The target is a C2 domain-containing protein from Gregarina niphandrodes, possibly just one domain of it: MQLSVTIHSAAGFQKHTGLVDKTDIYVELQCGAQSWRTSVAKDAGSHGSFEETWTFEADPGLSEILIKACDAKHLQSDELLAQGKIHFDQRPGFFYTGEVALQDDKHGREPCIRMTIQCS

The starting binder is a nanobody (VHH) of 122 residues: QVQLQESGGGLVQPGGSLTLSCAASGYTSGNSDMGWFRQAPGKENEGVAAIWSSDGYTTYADSVKGRFTISRDNAKDTVYLRMNSLKPEDTAIYYCASTPYDGGSGPIQKYWGQGTQVTVSS

Predicted starting complex, target first:
Amino acid sequence: MQLSVTIHSAAGFQKHTGLVDKTDIYVELQCGAQSWRTSVAKDAGSHGSFEETWTFEADPGLSEILIKACDAKHLQSDELLAQGKIHFDQRPGFFYTGEVALQDDKHGREPCIRMTIQCS
Amino acid sequence: QVQLQESGGGLVQPGGSLTLSCAASGYTSGNSDMGWFRQAPGKENEGVAAIWSSDGYTTYADSVKGRFTISRDNAKDTVYLRMNSLKPEDTAIYYCASTPYDGGSGPIQKYWGQGTQVTVSS
């Protein structure tokens, strides 16, 4: 079925390592063998705004999207900030909009992604 | 697909200057991070300088701050590294790299050039 997934915003990514550093956040999604990413939200700090939509044909039987929030680094590898999953039903008219809590793998912050999922 | 071509390396005396160039082809404009990395013999690859295409934000390794300047000609998709006050410890192969952060299908990928040798010796 065709899925439309919109990433509205990301919040709760206050990264503090004792440096005056700007966090450049992007979001990766994976559904089965397919993946997608937003553009980078420059200087996002604790909040990033995106309003970017991924539309694709989901393979039959899939019901889960993996979510990763990443920090775009300049002089080293990008850093995973938080990750999570969201469930959806592959049925016509499925609709979800809301916040998805992510697991922060550093300091127990409460990051989240505001997103919308539509099946058609 | 992004392709990167470095030039400008060579042999220089300590205290001298060189300018490296990296010409990019393919889709690298807009929301991308371009920069220079170097690898000295027996050492790991280290980031040297980077520039963000959309707003020109620059970052430098501490070891080169004040001596190296990165710049970009957005019209030609070319990034430059001006290296002044060169020291023997700057001897390395310098690689251009590009990470296009424009949204889209597939994973984020970093692209690398072939490298250009910089040798600083008496």

The site combines the target's strand residues Tyr26, Glu28 and Ser35 to Arg37 with its loop residues Asp24, Thr38 to Asp43 and Ala72 to Asp78. At the start, the binder's CDR1, CDR2 and framework gather around target His74 and Leu75, while CDR3 lies across target Tyr26, Arg37 and Val40. Numbering is sequential along each chain, not by an antibody scheme. Every structure and binding outcome here is computed rather than measured.

## Step 1: Y57E and K110R

Do Y57E and K110R compromise recognition of the target?

Prediction: No, recognition improves, and this design becomes the baseline, the one on which further swaps are made. In CDR2, Tyr57 rests against target His74, whereas Glu57 forms a salt bridge with target Lys42, despite lying near the target's acidic Asp24 and Asp43. In CDR3, Lys110 has no stable contact, and Arg110 only grazes target Lys73, His74 and Gln76. The salt bridge may explain the gain, but neither swap is tested alone.

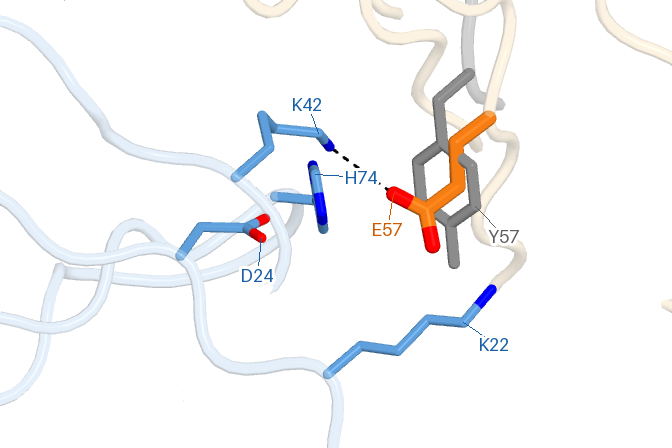
Y57E near target Lys22, Asp24, Lys42 and His74, with the old side chain gray, the new one orange and the target's residues blue. Dashes in these pictures mark polar contacts in a single prediction; the text counts only contacts that most of the models share.

## Step 2: I108R

How is the thermodynamic favourability of binding affected by I108R?

Prediction: It goes up, and the swap joins the baseline. In CDR3, Ile108 lies against target Tyr26 and Arg37. Arg108 keeps the Tyr26 contact, reaches target Val40 and Ala72, and forms a salt bridge with Asp78. Binder Tyr101 gives up Tyr26, Ala72 and Asp78 and gains a hydrogen bond to the Val40 backbone. Arginine seems to suit this spot because its long stem covers nonpolar surface while its tip reaches an acid.

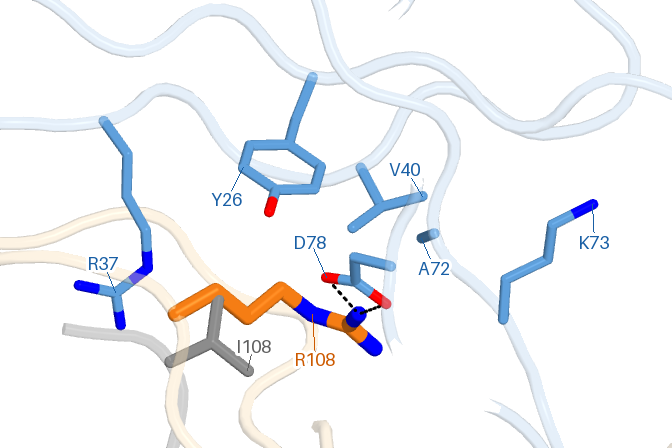
I108R among target Tyr26, Val40, Ala72 and Asp78.

## Step 3: G106R and R108I

Consider G106R with R108I. Does the pair raise, lower or preserve binding?

Prediction: It lowers binding sharply, so the baseline stands. Binder Gly106 uses its backbone to hydrogen-bond with target Ser35 and Arg37, and an arginine there may crowd or repel Arg37. Ile108 also cannot pair with target Asp78. The variant has no reliable placement on the target, so both explanations are inferences.

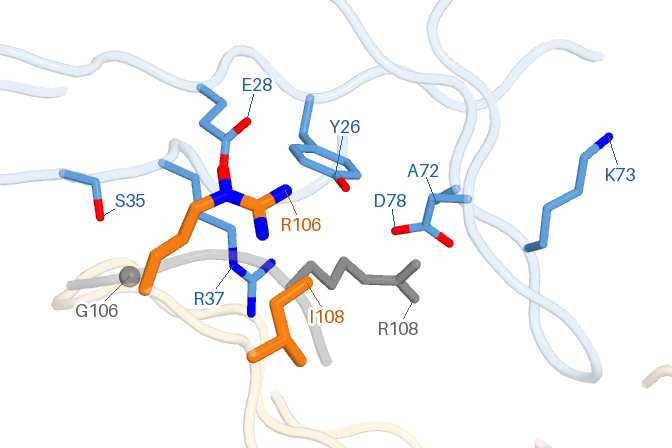
R108I and G106R near target Tyr26, Ser35, Arg37 and Asp78.

## Step 4: D55Q and R108M

Should you expect D55Q and R108M to boost binding?

Prediction: No, expect a decline, and neither swap is kept. Asp55 in CDR2 forms a salt bridge with target Lys42, while Gln55 finds no lasting partner. Met108 touches target Tyr26 and Arg37 and makes a backbone hydrogen bond to Glu28, but lacks the bridge to Asp78. Losing either charge pair could account for the decline.

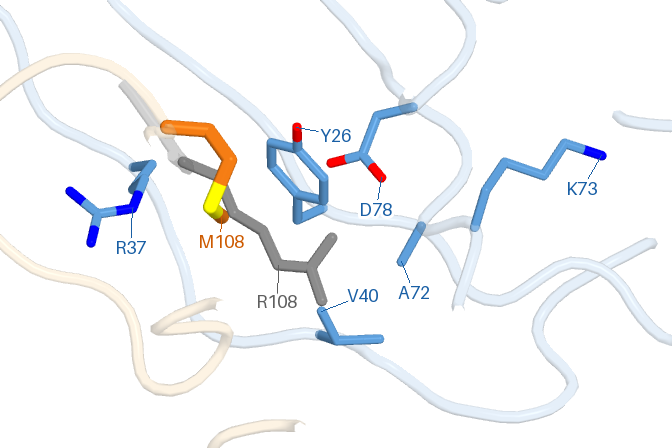
R108M beside target Tyr26, Arg37 and Asp78.

## Step 5: D102Y and G104M

Do D102Y and G104M compromise recognition?

Prediction: Yes, severely, and both are discarded. Binder Asp102 and Gly104 hold target Arg37 through their backbones. Tyr102 instead leans on target Ser39, and Met104, though it touches and still hydrogen-bonds to Arg37, loses the backbone-to-backbone pairing. That pairing may depend on glycine's small size and flexibility.

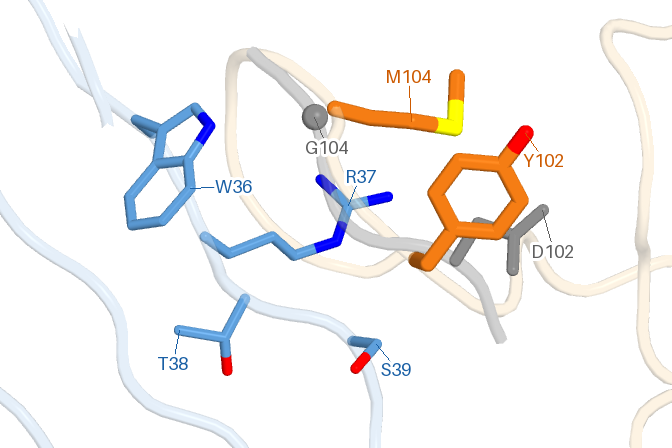
G104M and D102Y along target Trp36 to Ser39.

## Step 6: D102Q

What does D102Q do to the thermodynamic favourability of binding?

Prediction: It is essentially unaffected, and the baseline retains Asp102. Gln102 makes the same backbone hydrogen bond to target Arg37, which suggests that the negative charge at this binder position is dispensable.

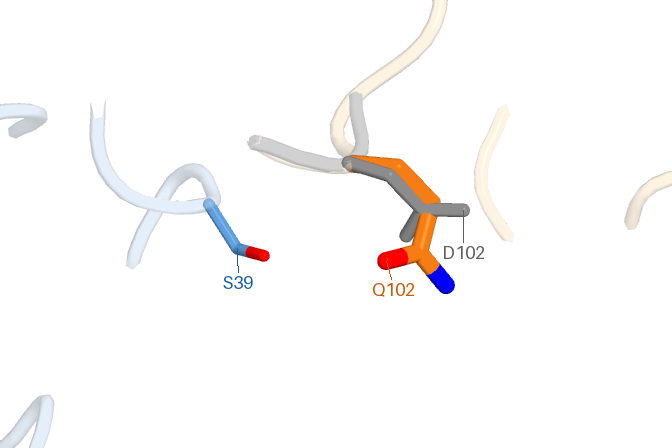
D102Q beside target Ser39.

## Step 7: Y101W and S105Q

Consider Y101W with S105Q. Is binding raised, lowered or preserved?

Prediction: It is roughly preserved, and the baseline stays. Like Tyr101, Trp101 touches target Val40 and pairs with its backbone. The larger ring also reaches target Asp24, Ala72 and His74, but other contacts lapse, including binder Trp52 with His74 and binder Arg108 with Val40, so gains and losses may cancel. Gln105 keeps the backbone hydrogen bond that Ser105 makes to target Arg37.

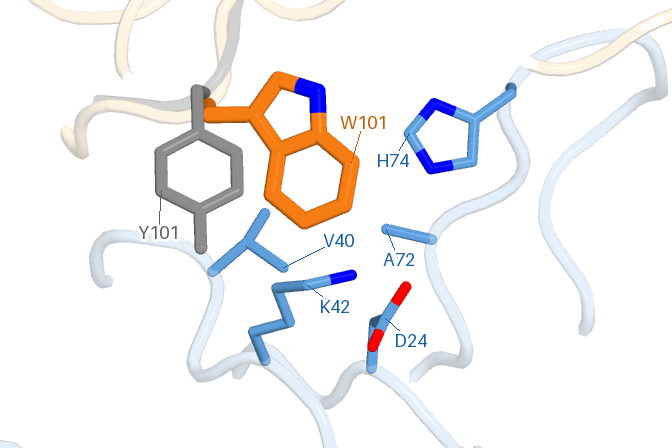
Y101W among target Asp24, Val40, Ala72 and His74.

## Step 8: Y101W and R110S

Should you expect a boost from Y101W with R110S?

Prediction: No, expect a steep decline, and the pair is dropped. No trustworthy complex emerges. In the baseline, binder Arg110 hydrogen-bonds to the backbone of target Lys73, His74 and Gln76, which serine is probably too short to reach. Since Trp101 is tolerated in step 7, suspicion falls on R110S, although it is not tested alone.

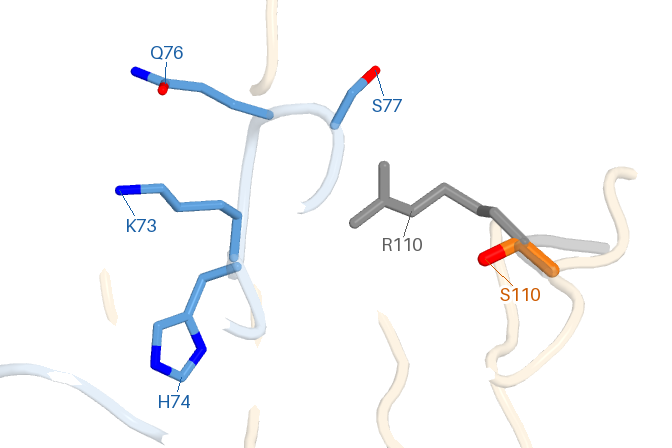
R110S, laid onto the baseline's pose, near target Lys73, His74 and Gln76.

## Step 9: D102Y and R108G

Do D102Y and R108G compromise recognition of the target?

Prediction: Yes, greatly, so the baseline is unchanged. Glycine removes the whole side chain with which binder Arg108 spans target Tyr26, Val40, Ala72 and Asp78. Tyr102 adds bulk where the binder's backbone meets target Arg37. Either could be costly, but the variant's position is too uncertain to show its contacts.

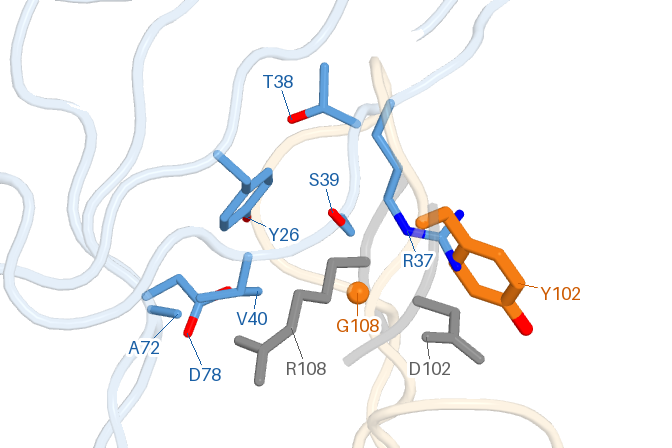
R108G and D102Y, laid onto the baseline's pose, near target Tyr26, Arg37, Ser39 and Asp78.

## Step 10: R108I and R110K

How does the favourability of binding respond to R108I and R110K?

Prediction: It goes far down, and both arginines stay. Ile108 returns to target Tyr26 and Arg37 without a bridge to Asp78, and Lys110 does not maintain arginine's hydrogen bonds to the target backbone. Binder Tyr101 and Gly106 also lose hydrogen bonds to target Val40 and Ser35, respectively. Lysine keeps the charge, so the contacts at 110 may depend on arginine's broad, hydrogen-donating tip.

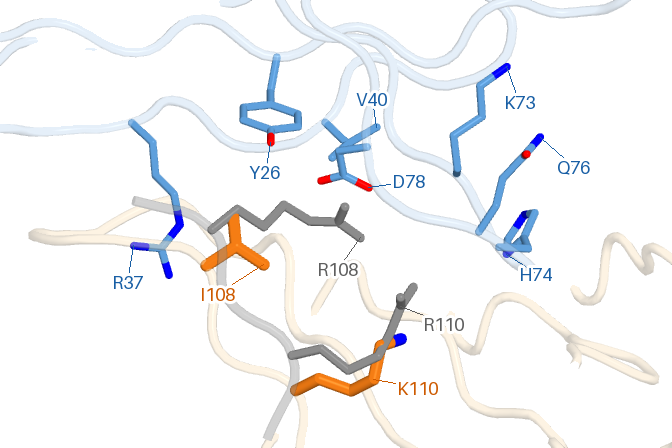
R108I and R110K near target Tyr26, Lys73, Gln76 and Asp78.

## Step 11: G103D

Consider G103D. Does it raise, lower or preserve binding to the target?

Prediction: It lowers binding by a large margin and is not adopted. Binder Gly103 only skims target Arg37, Thr38 and Ser39. Asp103 presses against Thr38 and brings its negative charge close to target Glu52. This swap alone causes the drop, plausibly through repulsion, crowding or lost backbone freedom.

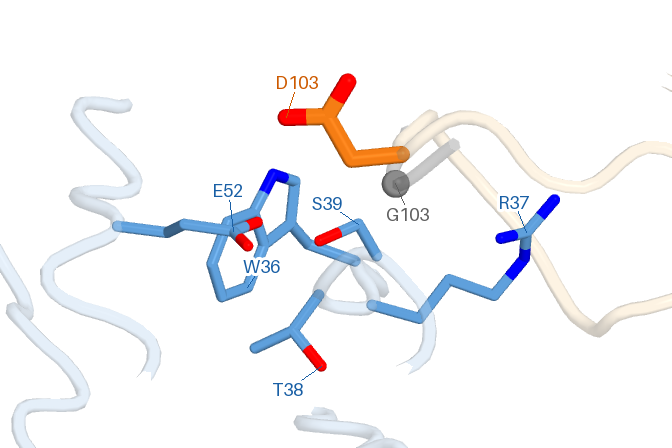
G103D near target Arg37, Thr38, Ser39 and Glu52.

## Step 12: Y101W and S105D

Are Y101W and S105D likely to boost binding?

Prediction: No, expect little change, and the baseline holds. Trp101 preserves tyrosine's backbone pairing with target Val40 and lies against Asp24, Val40 and Lys42. Asp105, like serine and glutamine, bonds to target Arg37 through its backbone, which may be why the side chain there matters little.

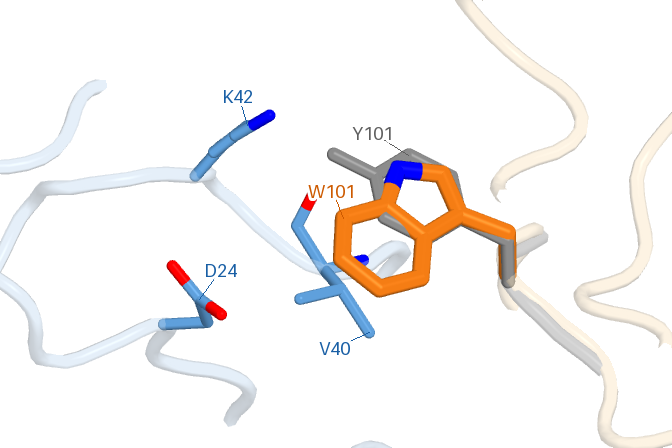
Y101W beside target Asp24, Val40 and Lys42.

## Step 13: D33Q and G104W

Is recognition compromised by D33Q and G104W?

Prediction: Yes, heavily, and neither swap goes forward. Asp33 in CDR1 hydrogen-bonds to target His74, and binder Gly104 pairs with the backbone of target Arg37. Glutamine may disturb the former contact, and tryptophan may be too bulky for the latter. Without a dependable model of this complex, the cause remains open.

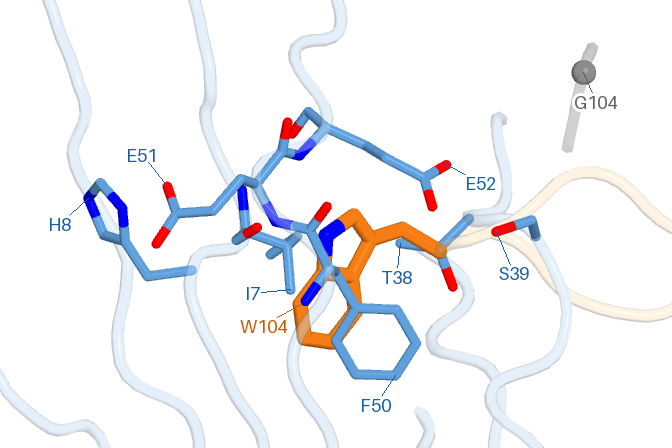
G104W, laid onto the baseline's pose, near target Thr38, Ser39, Phe50 and Glu52.

## Step 14: Y101V and R108E

How is the thermodynamic favourability of binding affected by Y101V and R108E?

Prediction: It falls steeply, and the variant is set aside. It cannot be placed with confidence, but the baseline offers clues. Glu108 would put a negative charge where arginine pairs with target Asp78. Val101 would remove the ring that rests on target Val40, along with its hydrogen-bonding hydroxyl.

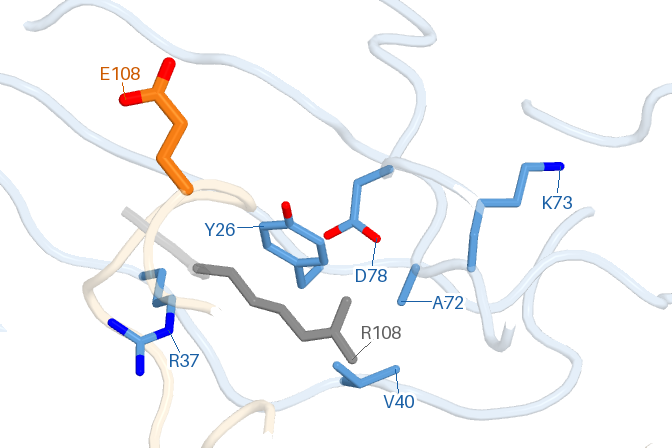
R108E, laid onto the baseline's pose, near target Tyr26, Ala72 and Asp78.

## Step 15: G104I and P107K

Consider G104I with P107K. Do they raise, lower or preserve binding?

Prediction: They lower it sharply, leaving the baseline as it is. Ile104 only brushes target Trp36 and Arg37, without glycine's hydrogen bonds. Binder Pro107 lightly touches target Glu28, Ser35 and Arg37, whereas Lys107 sits against Glu28 but approaches the like charge of target Lys68. Binder Tyr101 also leaves target Val40 for Ser39, suggesting that the loop shifts.

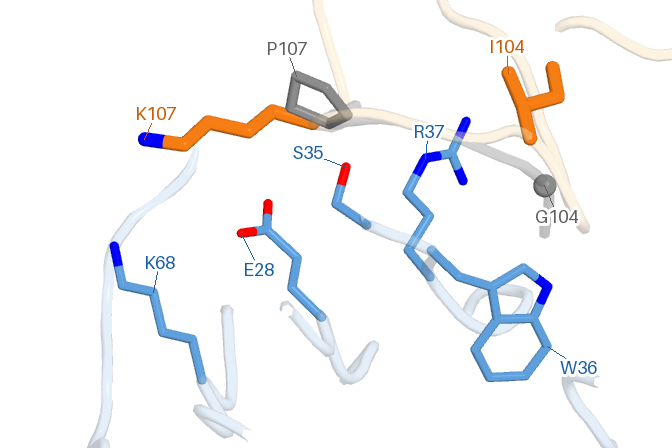
P107K and G104I near target Glu28, Trp36, Arg37 and Lys68.

## Step 16: T99M and Y101R

Should you expect T99M and Y101R to boost binding?

Prediction: Yes, a boost is likely, and both enter the baseline. Thr99 in CDR3 has no persistent contact, while the longer Met99 reaches target His74. Arg101 keeps tyrosine's contacts with target Val40 and adds a salt bridge to target Asp24. Binder Trp52 gains a hydrogen bond to Asp24 too, although binder Asp33 now lies near that acid. Both the added packing and the charge pair may help, but their shares cannot be separated.

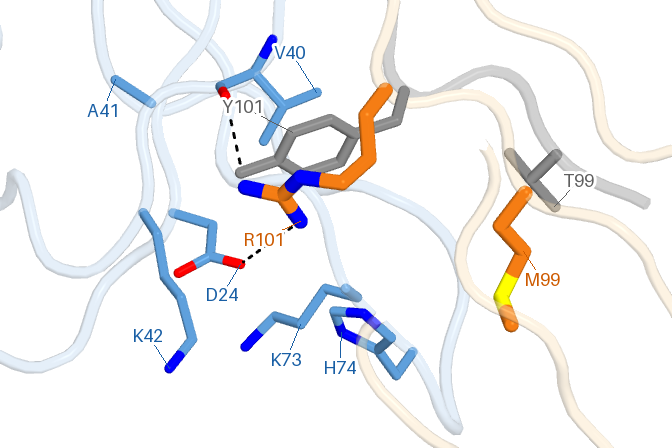
Y101R and T99M among target Asp24, Val40 and His74.

## Step 17: W52Y and R108L

Do W52Y and R108L compromise recognition?

Prediction: Yes, severely, so the baseline remains. In CDR2, Tyr52 reproduces tryptophan's hydrogen bond to target Asp24 and its contacts with Lys42 and His74. Leu108 still touches target Tyr26 and Arg37 but loses Val40, Ala72 and the bridge to Asp78. The contacts point toward R108L, though a cost from W52Y is not excluded.

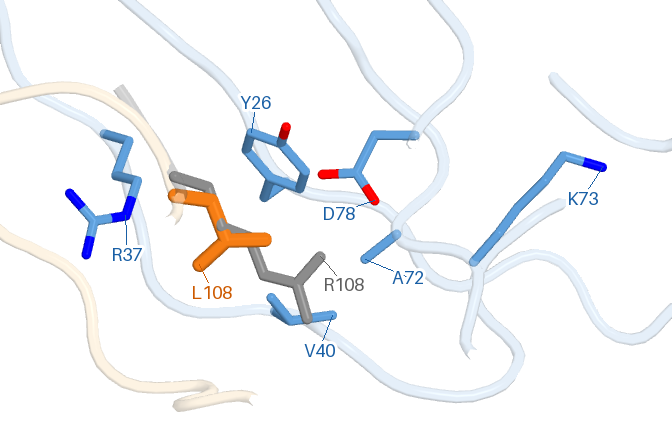
R108L among target Tyr26, Arg37, Val40, Ala72 and Asp78.

## Step 18: A50G and P107R

What happens to the favourability of binding with A50G and P107R?

Prediction: It drops a long way, and neither is kept. Gly50 lacks the methyl group that binder Ala50 sets against target His74. Binder Pro107 now makes a backbone hydrogen bond to target Arg37, and arginine could loosen the loop or repel that residue. These remain guesses, since no convincing bound arrangement is found.

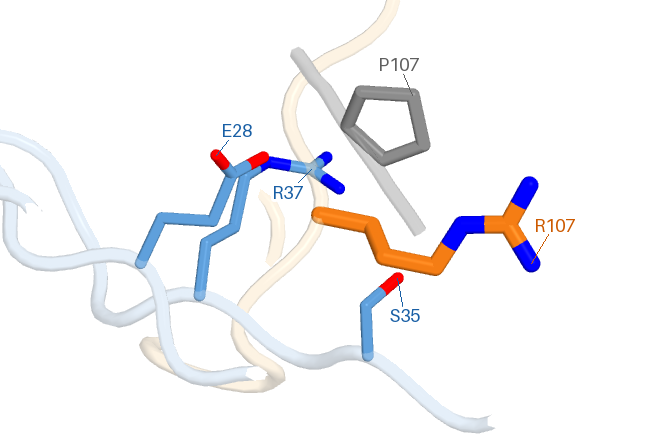
P107R, laid onto the baseline's pose, near target Glu28, Ser35 and Arg37.

## The design and its interface

The best design carries Y57E, T99M, Y101R, I108R and K110R, and is predicted to bind far better than the start: QVQLQESGGGLVQPGGSLTLSCAASGYTSGNSDMGWFRQAPGKENEGVAAIWSSDGETTYADSVKGRFTISRDNAKDTVYLRMNSLKPEDTAIYYCASMPRDGGSGPRQRYWGQGTQVTVSS

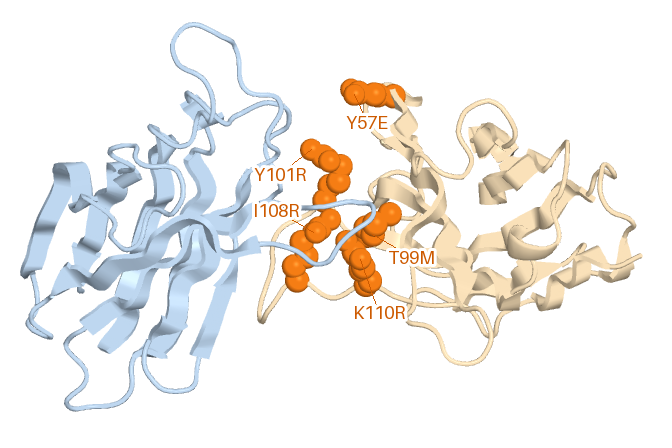
The whole final complex, with the target pale blue, the binder pale orange and the side chains that differ from the start as orange spheres.

The predictions favour long, positively charged side chains facing the target's acids. Binder Arg101 pairs with target Asp24, and Arg108 covers the Tyr26, Val40 and Ala72 patch on its way to Asp78. Every variant that replaces Arg108 fares worse, though each carries another swap. In the final model, binder Arg110 also pairs with Asp78 while holding the backbone of target Lys73 and Gln76.

In CDR2, the favoured design sets acids, Asp55 and Glu57, against target Lys42. Around target His74 it places the hydrogen-bonding Asp33 and the largely nonpolar Ala50, Trp52 and Met99, while binder Phe37 and Thr59 meet target Leu75.

Binder residues 102 to 107 hold target Ser35 and Arg37 mainly through their backbone. Glutamine at 102 and glutamine or aspartate at 105 appear tolerated, as does tryptophan in place of Tyr101, but none brings a gain. The predictions favour keeping Gly103, Gly104, Gly106 and Pro107, and avoiding an acid at 103, bulk at 104 and positive charge at 106 or 107, with only the warning at 103 resting on a swap made alone.